# Minibinder variants against a DUF4369 domain-containing protein

A glutamate stood out from a helix of the target, a DUF4369 domain-containing protein from a Bacteroidales bacterium, offering hydrogen bonds amid largely hydrophobic neighbors. A 64-residue minibinder was modelled against this site. All structures and binding outcomes here were predicted by computer, and none was measured.

Target sequence: MRNVLVVTFVFLSSTLLSQTVTTNDQSKQNDSRNRNRISILNGRSISFYLNHTQIDPRSKLFFKGELSVSNYAITYGVLDSVLTKNEETRPFYFFIFNQIVDLSDEEMRDFVSNRCLEFVEKYPCEYFATFNEQDIDINVVKWTTYIGQALKDKSHYADFRSVVDYKINGTCSGIQDLWKSFKAEVRMCLVQ

Starting binder: MRKELTLEEFLEVHAILEIGAAAGNTEPAKLISDEVKALYKKQKKEYKEKFKKLDEENGLEFTG

Here is the predicted structure of the unmutated complex.
Amino acid sequence: MRNVLVVTFVFLSSTLLSQTVTTNDQSKQNDSRNRNRISILNGRSISFYLNHTQIDPRSKLFFKGELSVSNYAITYGVLDSVLTKNEETRPFYFFIFNQIVDLSDEEMRDFVSNRCLEFVEKYPCEYFATFNEQDIDINVVKWTTYIGQALKDKSHYADFRSVVDYKINGTCSGIQDLWKSFKAEVRMCLVQ
Amino acid sequence: MRKELTLEEFLEVHAILEIGAAAGNTEPAKLISDEVKALYKKQKKEYKEKFKKLDEENGLEFTG
């Protein structure tokens, strides 16, 4: 029933598809305005990050809206930087990385998916703590879908779960239910 | 009228109802109709049973 309508009238008939297109346009405009108007990130002013000498100047241009995600050479540099061990700069790269996740196309998907997986494995407490923050908009379905995609290629769901369980055990409070629900959604992506 | 959610719709609803609630973000859930919630609940049970069967066939403990 729905499959015929989706195939035949993708541009005209589906309320979900129509809402998605309209909502995505407004959401992307709102995200651009939020990116340009954010004043505090992880308890520090945006000027702290924009003046930080160890942050890649190209990442700052991307934040300012002066570079596009389609500039792959610069975008891939940002994707690597999100995994930095530098706790002082990582929040800026994580903010930008979430913009890239939201805007990513099929060409970037493999790299973005691997970085989503690696970030949650490396910094799960930081990742889940941001779900309570209002200044970062996390596209949860893209994150879980991308992680599921990366794990399917590696066949490592059990290892992923064990790595994250170990790291959040005794070090993160108040996020255990969030992790439980998040990993369940990742697993649901793997049965496809 | 609807018989089931697509996987994409199911994942969106699961993210709102379970992940959002766990993060303390409950306002989006109020926008989901009772019909969609009922479909979600039914399909969640079906997925849970499928994973339980698959884990048992592979000798794994089902963890949800």

That glutamate, Glu185, initially hydrogen-bonded with His14 and the Ala15 backbone in the binder's first helix. From the binder's third helix, Phe51 and Asp55 met target Arg187. Each variant was compared with the parent sequence, the best design up to that point.

## 1. R2W and A23F

Together, R2W and A23F were predicted to weaken binding greatly. Binder Arg2, in a loop, had made no stable contact, while Ala23 in the first helix had rested against target Phe131. The variant had no reliable placement. A phenyl ring may have crowded Phe131, but neither substitution was tested alone.

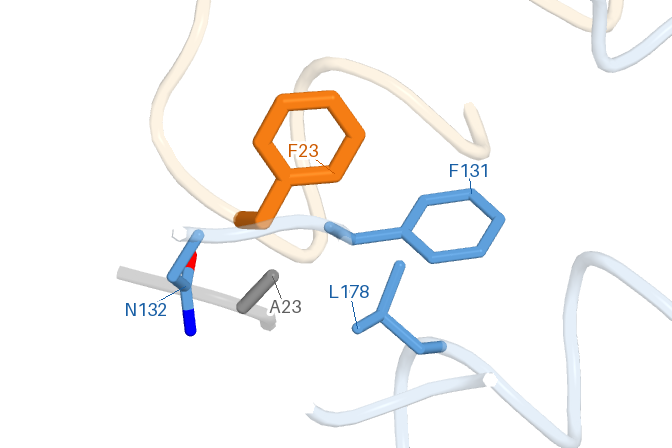
A23F near target Phe131, Asn132 and Leu178, with the old side chain gray, the new one orange and target residues blue. The close-ups each come from a single predicted structure, whose polar contacts are dashed; only those that persist from model to model count as bonds in the text.

## 2. A15N and A22I

The variant carrying A15N and A22I ranked far lower, and its position on the target was uncertain. Binder Ala15 had hydrogen-bonded through its backbone to target Glu185, and Ala22 had sat against target Asp177 and Leu178. Both replacements added bulk, which may have held the first helix away from the surface.

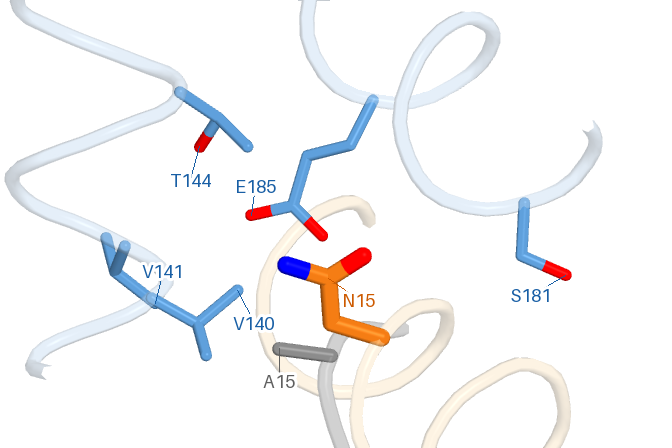
A15N, overlaid on the parent's pose, near target Val140, Val141, Ser181 and Glu185.

## 3. H14T and E18K

With H14T and E18K, the modelled interaction got much weaker, and no dependable pose emerged. Binder His14 had contacted target Ser181, Glu185 and Met188 and hydrogen-bonded to Glu185, whereas Glu18 only grazed Ser181. Threonine may have been too short to replace histidine, though the charge reversal at 18 could also have mattered.

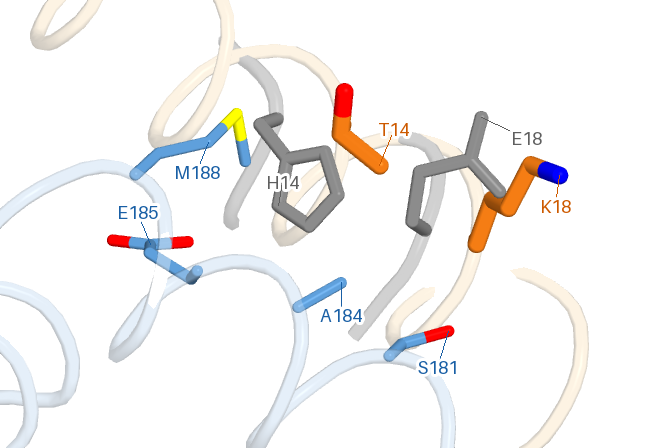
H14T and E18K, overlaid on the parent's pose, near target Ser181, Ala184, Glu185 and Met188.

## 4. L7F

L7F left predicted binding essentially unchanged. Binder Leu7 had lacked a consistent partner, while the new ring reached target Met188 and Gln192. The binder moved, however, and its His14 lost contact with target Ser181, perhaps cancelling the gain. Leucine was kept.

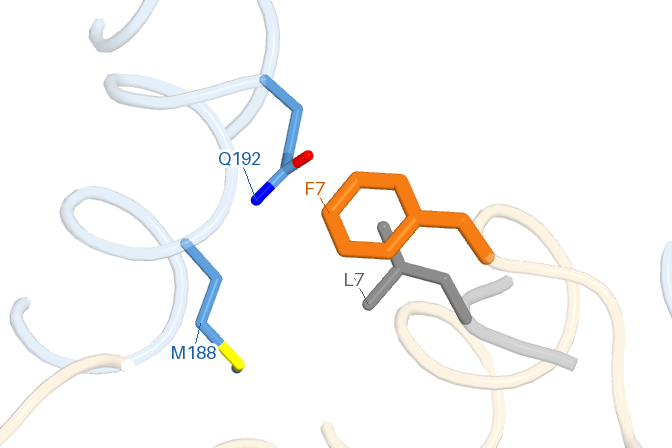
L7F beside target Met188 and Gln192.

## 5. A22V

A22V was computed to be unfavorable. Valine retained alanine's contact with target Leu178 but lost Asp177. Binder Ala15 gained contact with target Val140, and binder Glu18 a backbone hydrogen bond to target Ser181, but binder Ile19 parted from target Glu185. A branched side chain seemed to seat the helix less well, consistent with the earlier isoleucine variant.

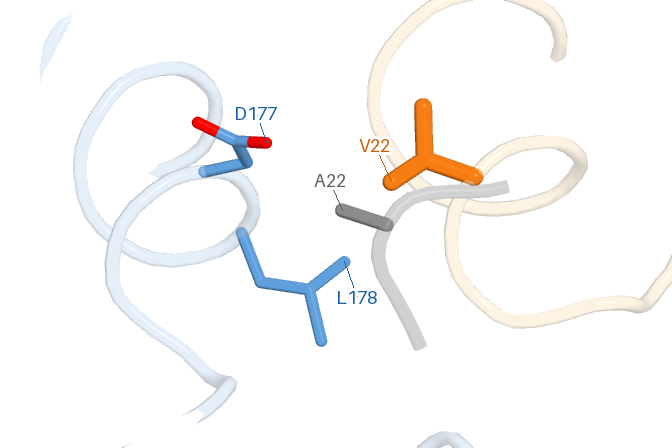
A22V beside target Asp177 and Leu178.

## 6. L11Y

L11Y was expected to reduce affinity sharply. Binder Leu11, in the first helix, had nestled against target Glu185 and Cys189, but with tyrosine the complex could not be modelled confidently. The long, rigid ring and its hydroxyl probably fitted poorly into the space leucine had filled.

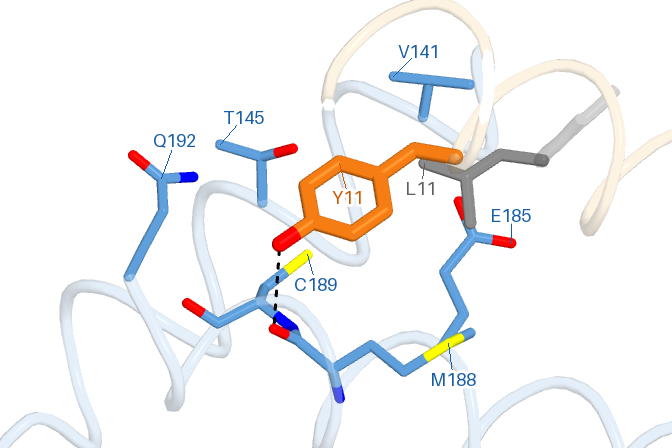
L11Y among target Val141, Thr145, Glu185, Met188, Cys189 and Gln192.

## 7. E9R and L11M

Combining E9R with L11M was predicted to weaken binding severely, leaving no trustworthy pose. Binder Glu9 had no lasting target contact, so suspicion fell on Leu11 and its fit against target Glu185 and Cys189. Methionine is hydrophobic but unbranched and more flexible. The pair could not establish that it was the cause.

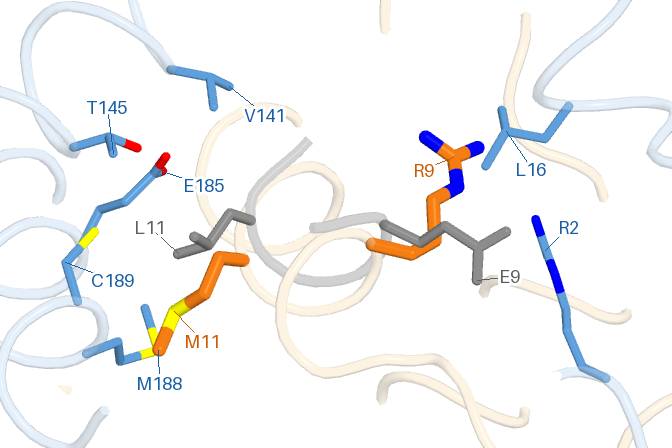
L11M and E9R, overlaid on the parent's pose, with target Arg2, Leu16, Glu185, Met188 and Cys189.

## 8. E12L

E12L ranked higher and entered the parent sequence. Binder Glu12 had brushed target Leu16 and Val141, and leucine made similarly light contact with target Val10 and Val141. Removing a charge from these nonpolar surroundings plausibly helped. The pose also changed, and the binder's tail gained backbone hydrogen bonds, from Thr63 to target Lys183 and from Gly64 to target Tyr157 and Arg161.

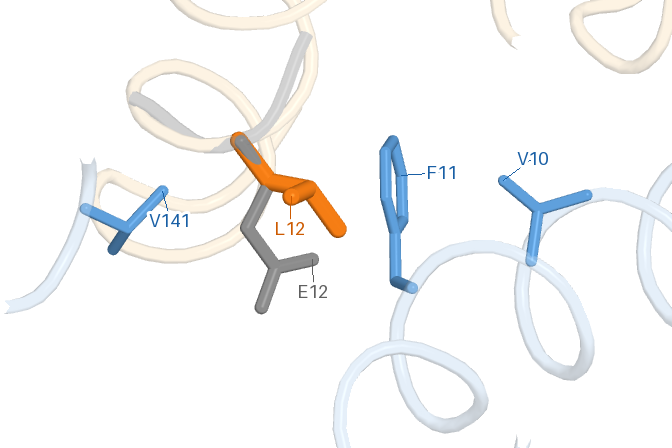
E12L near target Val10, Phe11 and Val141, with the old binder overlaid on the new pose.

## 9. L11I and F62I

L11I with F62I was computed to be strongly unfavorable. Ile11 kept leucine's contacts, by then target Glu185, Met188 and Cys189, and added Gln192. Binder loop position 62 traded a faint contact with target Arg187 for one with Arg161.

As the binder repositioned, its Leu60 met target Ala158 and its Glu61 backbone bonded to target Arg161. It lost Tyr47's contact with target Val191 and the backbone bonds of Thr63 to target Lys183 and Gly64 to target Tyr157. These mixed changes did not clearly explain so large a drop.

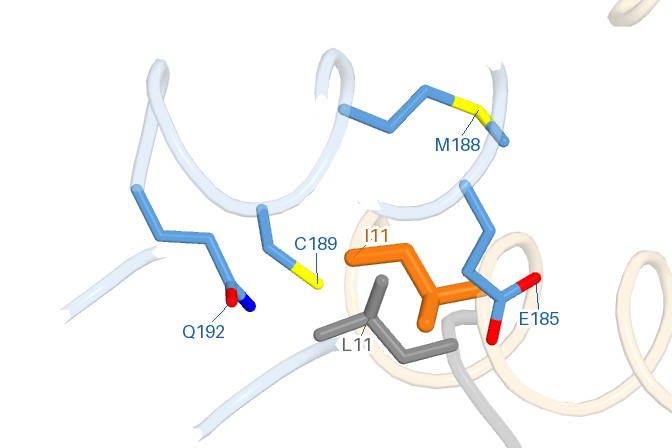
L11I beside target Glu185, Met188, Cys189 and Gln192.

## 10. L54R and D55N

The modelled interaction became far weaker with L54R and D55N, and the binder could not be placed reliably. In its third helix, Leu54 had skimmed target Arg187, and Asp55 had formed salt bridges with target Arg161 and Arg187. Adding a positive charge while removing a negative one probably suited this basic patch poorly.

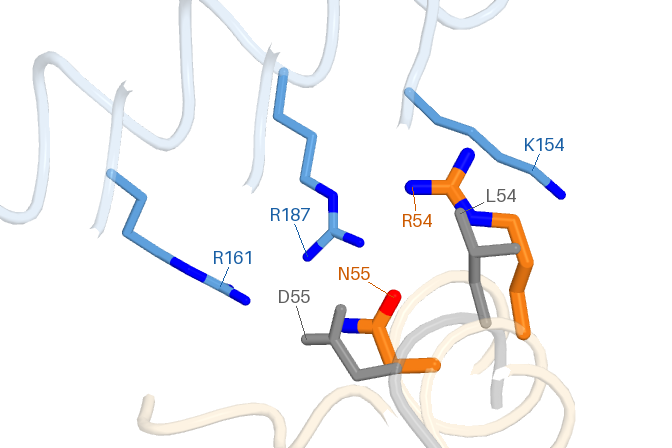
L54R and D55N, overlaid on the parent's pose, near target Lys154, Arg161 and Arg187.

## 11. I19V

I19V was expected to reduce affinity substantially, with no credible pose remaining. Binder Ile19 had occupied a pocket lined by target Phe131, Val140, Ser181, Phe182 and Glu185. Valine is only a methylene group smaller, suggesting that the first helix depended on filling this pocket closely.

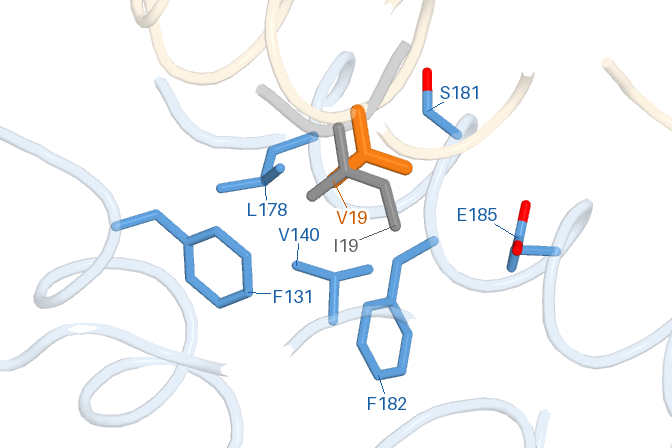
I19V among target Phe131, Val140, Leu178, Ser181, Phe182 and Glu185.

## 12. E9L and L11M

E9L and L11M together ranked much lower and gave no well-defined complex. Binder Glu9 had remained without a regular partner, while Leu11 had lain against target Glu185, Met188 and Cys189. This repeat pointed toward methionine, although both methionine variants also removed Glu9.

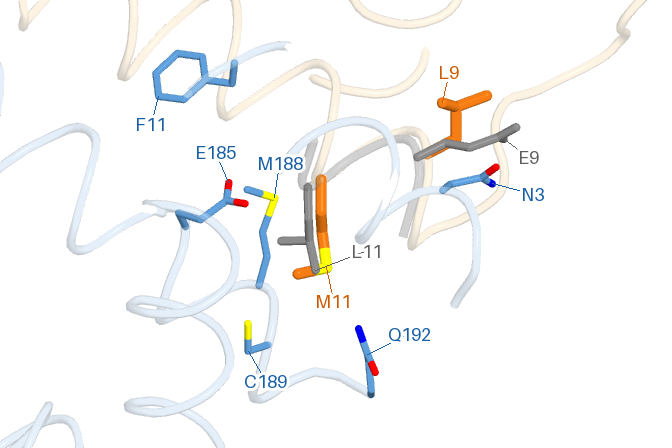
L11M and E9L with target Asn3, Phe11, Glu185, Met188, Cys189 and Gln192.

## 13. L54F and T63D

L54F and T63D were jointly predicted to strengthen binding, and both were carried forward. Where leucine had only grazed target Arg187, Phe54 lay against target Tyr157, Arg187, Leu190 and Val191. In the tail, Asp63 replaced threonine's backbone bond to target Lys183 with salt bridges to Arg161, Lys183 and Arg187.

The pose adjusted, bringing binder Leu60 onto target Tyr157, Ala158 and Arg161, while binder Gly64 lost its bonds to Tyr157 and Arg161. Hydrophobic coverage and charge pairing may both have contributed.

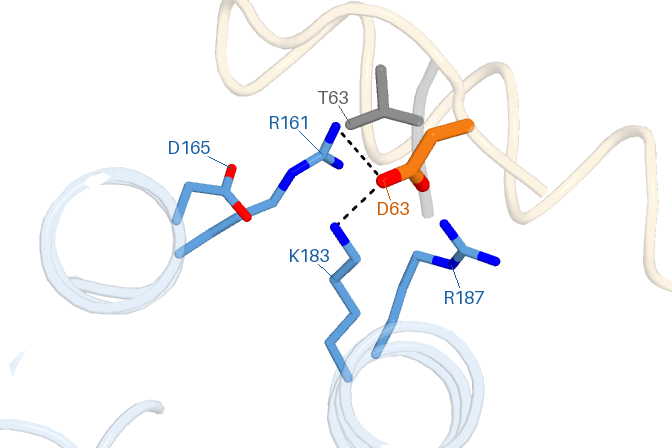
T63D near target Arg161, Asp165, Lys183 and Arg187.

## 14. F54S

F54S was computed to be highly unfavorable. Serine hydrogen-bonded to target Lys154 but gave up the ring's contacts with target Tyr157, Arg187, Leu190 and Val191. The binder shifted: its Asp55 and Leu60 separated from target Arg161, and its Asp63 from target Arg187. A large hydrophobic side chain at 54 apparently supported the neighboring salt bridges too.

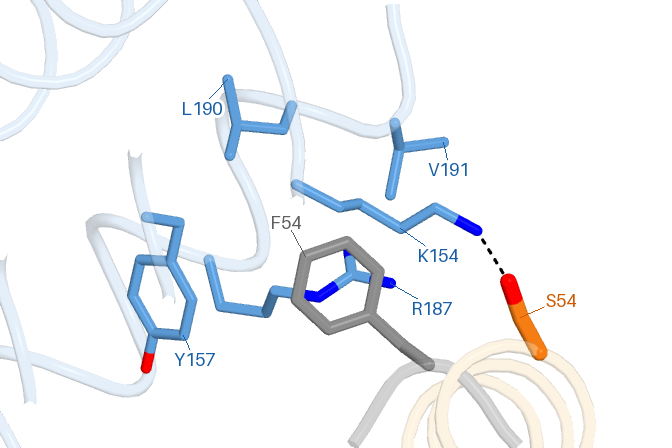
F54S among target Lys154, Tyr157, Arg187, Leu190 and Val191.

## 15. F51I

F51I was expected to enhance affinity and joined the parent sequence. Like phenylalanine, binder Ile51 touched target Arg187 and Met188, but it exchanged Val191 for Ala184. Binder Asp63 settled against target Arg161, though it also approached the like-charged target Asp165. Binder Leu11 and His14 lost contact with target Met188 and Ala184, respectively. The smaller side chain may have fitted better beside binder Phe54, but the contacts alone did not explain the gain.

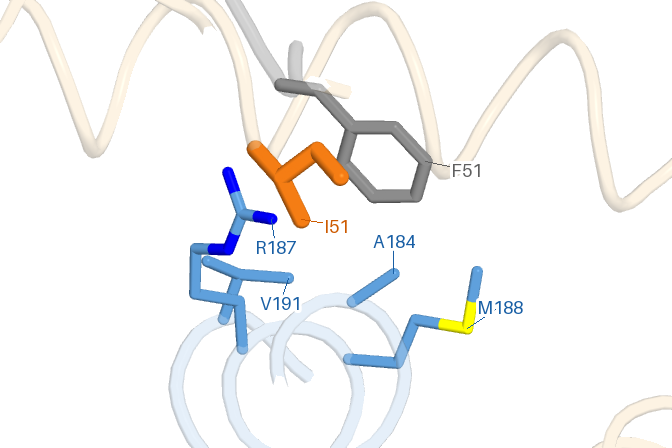
F51I beside target Ala184, Arg187, Met188 and Val191.

## 16. N25S

With N25S, the modelled interaction stayed about the same. Binder Asn25, in the loop after the first helix, had leaned on target Leu5, whereas serine only brushed target Asn3. This peripheral contact seemed to matter little, and asparagine was retained.

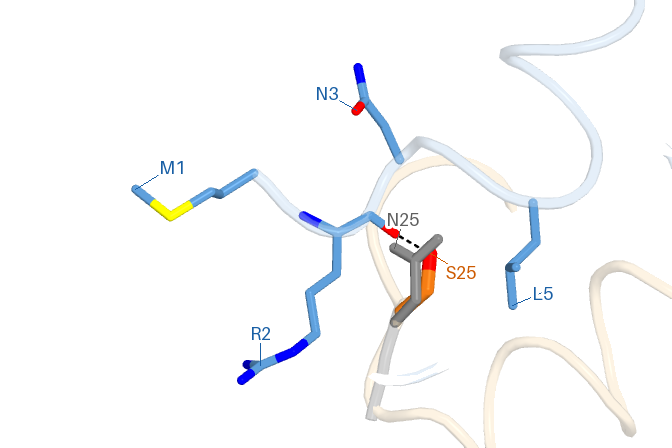
N25S near target Met1, Arg2, Asn3 and Leu5.

## 17. P28G

P28G ranked about level with the parent sequence and was not adopted. Binder Pro28, in the second helix, had lightly touched target Leu5, and glycine made no persistent contact. Neither that touch nor proline's rigidity appeared important.

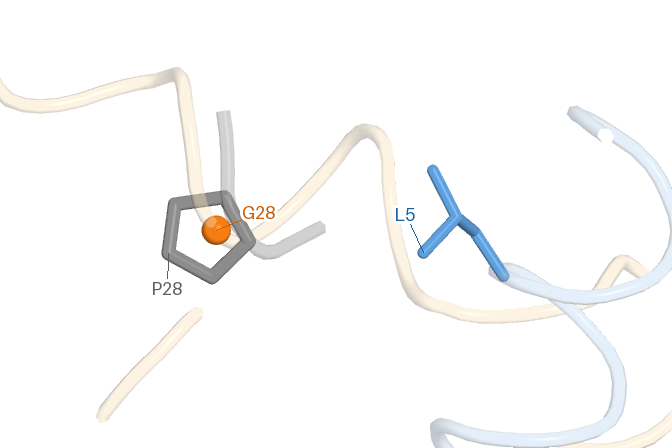
P28G near target Leu5.

## What the predictions favored

The best design combined E12L, F51I, L54F and T63D. It ranked far higher than the starting binder, and its interface was predicted with confidence.

Final binder: MRKELTLEEFLLVHAILEIGAAAGNTEPAKLISDEVKALYKKQKKEYKEKIKKFDEENGLEFDG

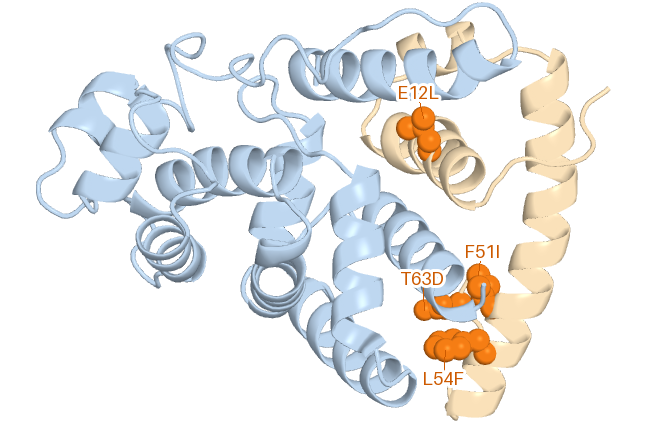
The final complex, with the target pale blue, the binder pale orange and side chains differing from the start as orange spheres.

Along the binder's first helix, the predictions favored close fit: Leu11 against target Glu185 and Cys189, Ile19 in the pocket by target Phe131 and Phe182, and a small Ala22 against target Leu178. Leucine outranked glutamate at 12, where it finally contacted the target's own Leu12 and Val141. Binder His14 and Ala15 supplied hydrogen bonds to target Glu185, though these positions, like Ala23, were changed only in pairs.

In the binder's third helix and tail, the predictions favored hydrophobic side chains alongside acidic ones. Ile51 covered target Ala184 and Met188, and Phe54 covered target Tyr157, Leu190 and Val191. Binder Asp55 and Asp63 paired with target Arg161 and Arg187, with Asp63 also reaching Lys183.

The predictions argued against tyrosine at binder position 11, valine at 19 or 22, and serine at 54. Less certainly, they disfavored other replacements of Leu11, extra bulk at 15 or 23, and more positive charge facing the target's arginines.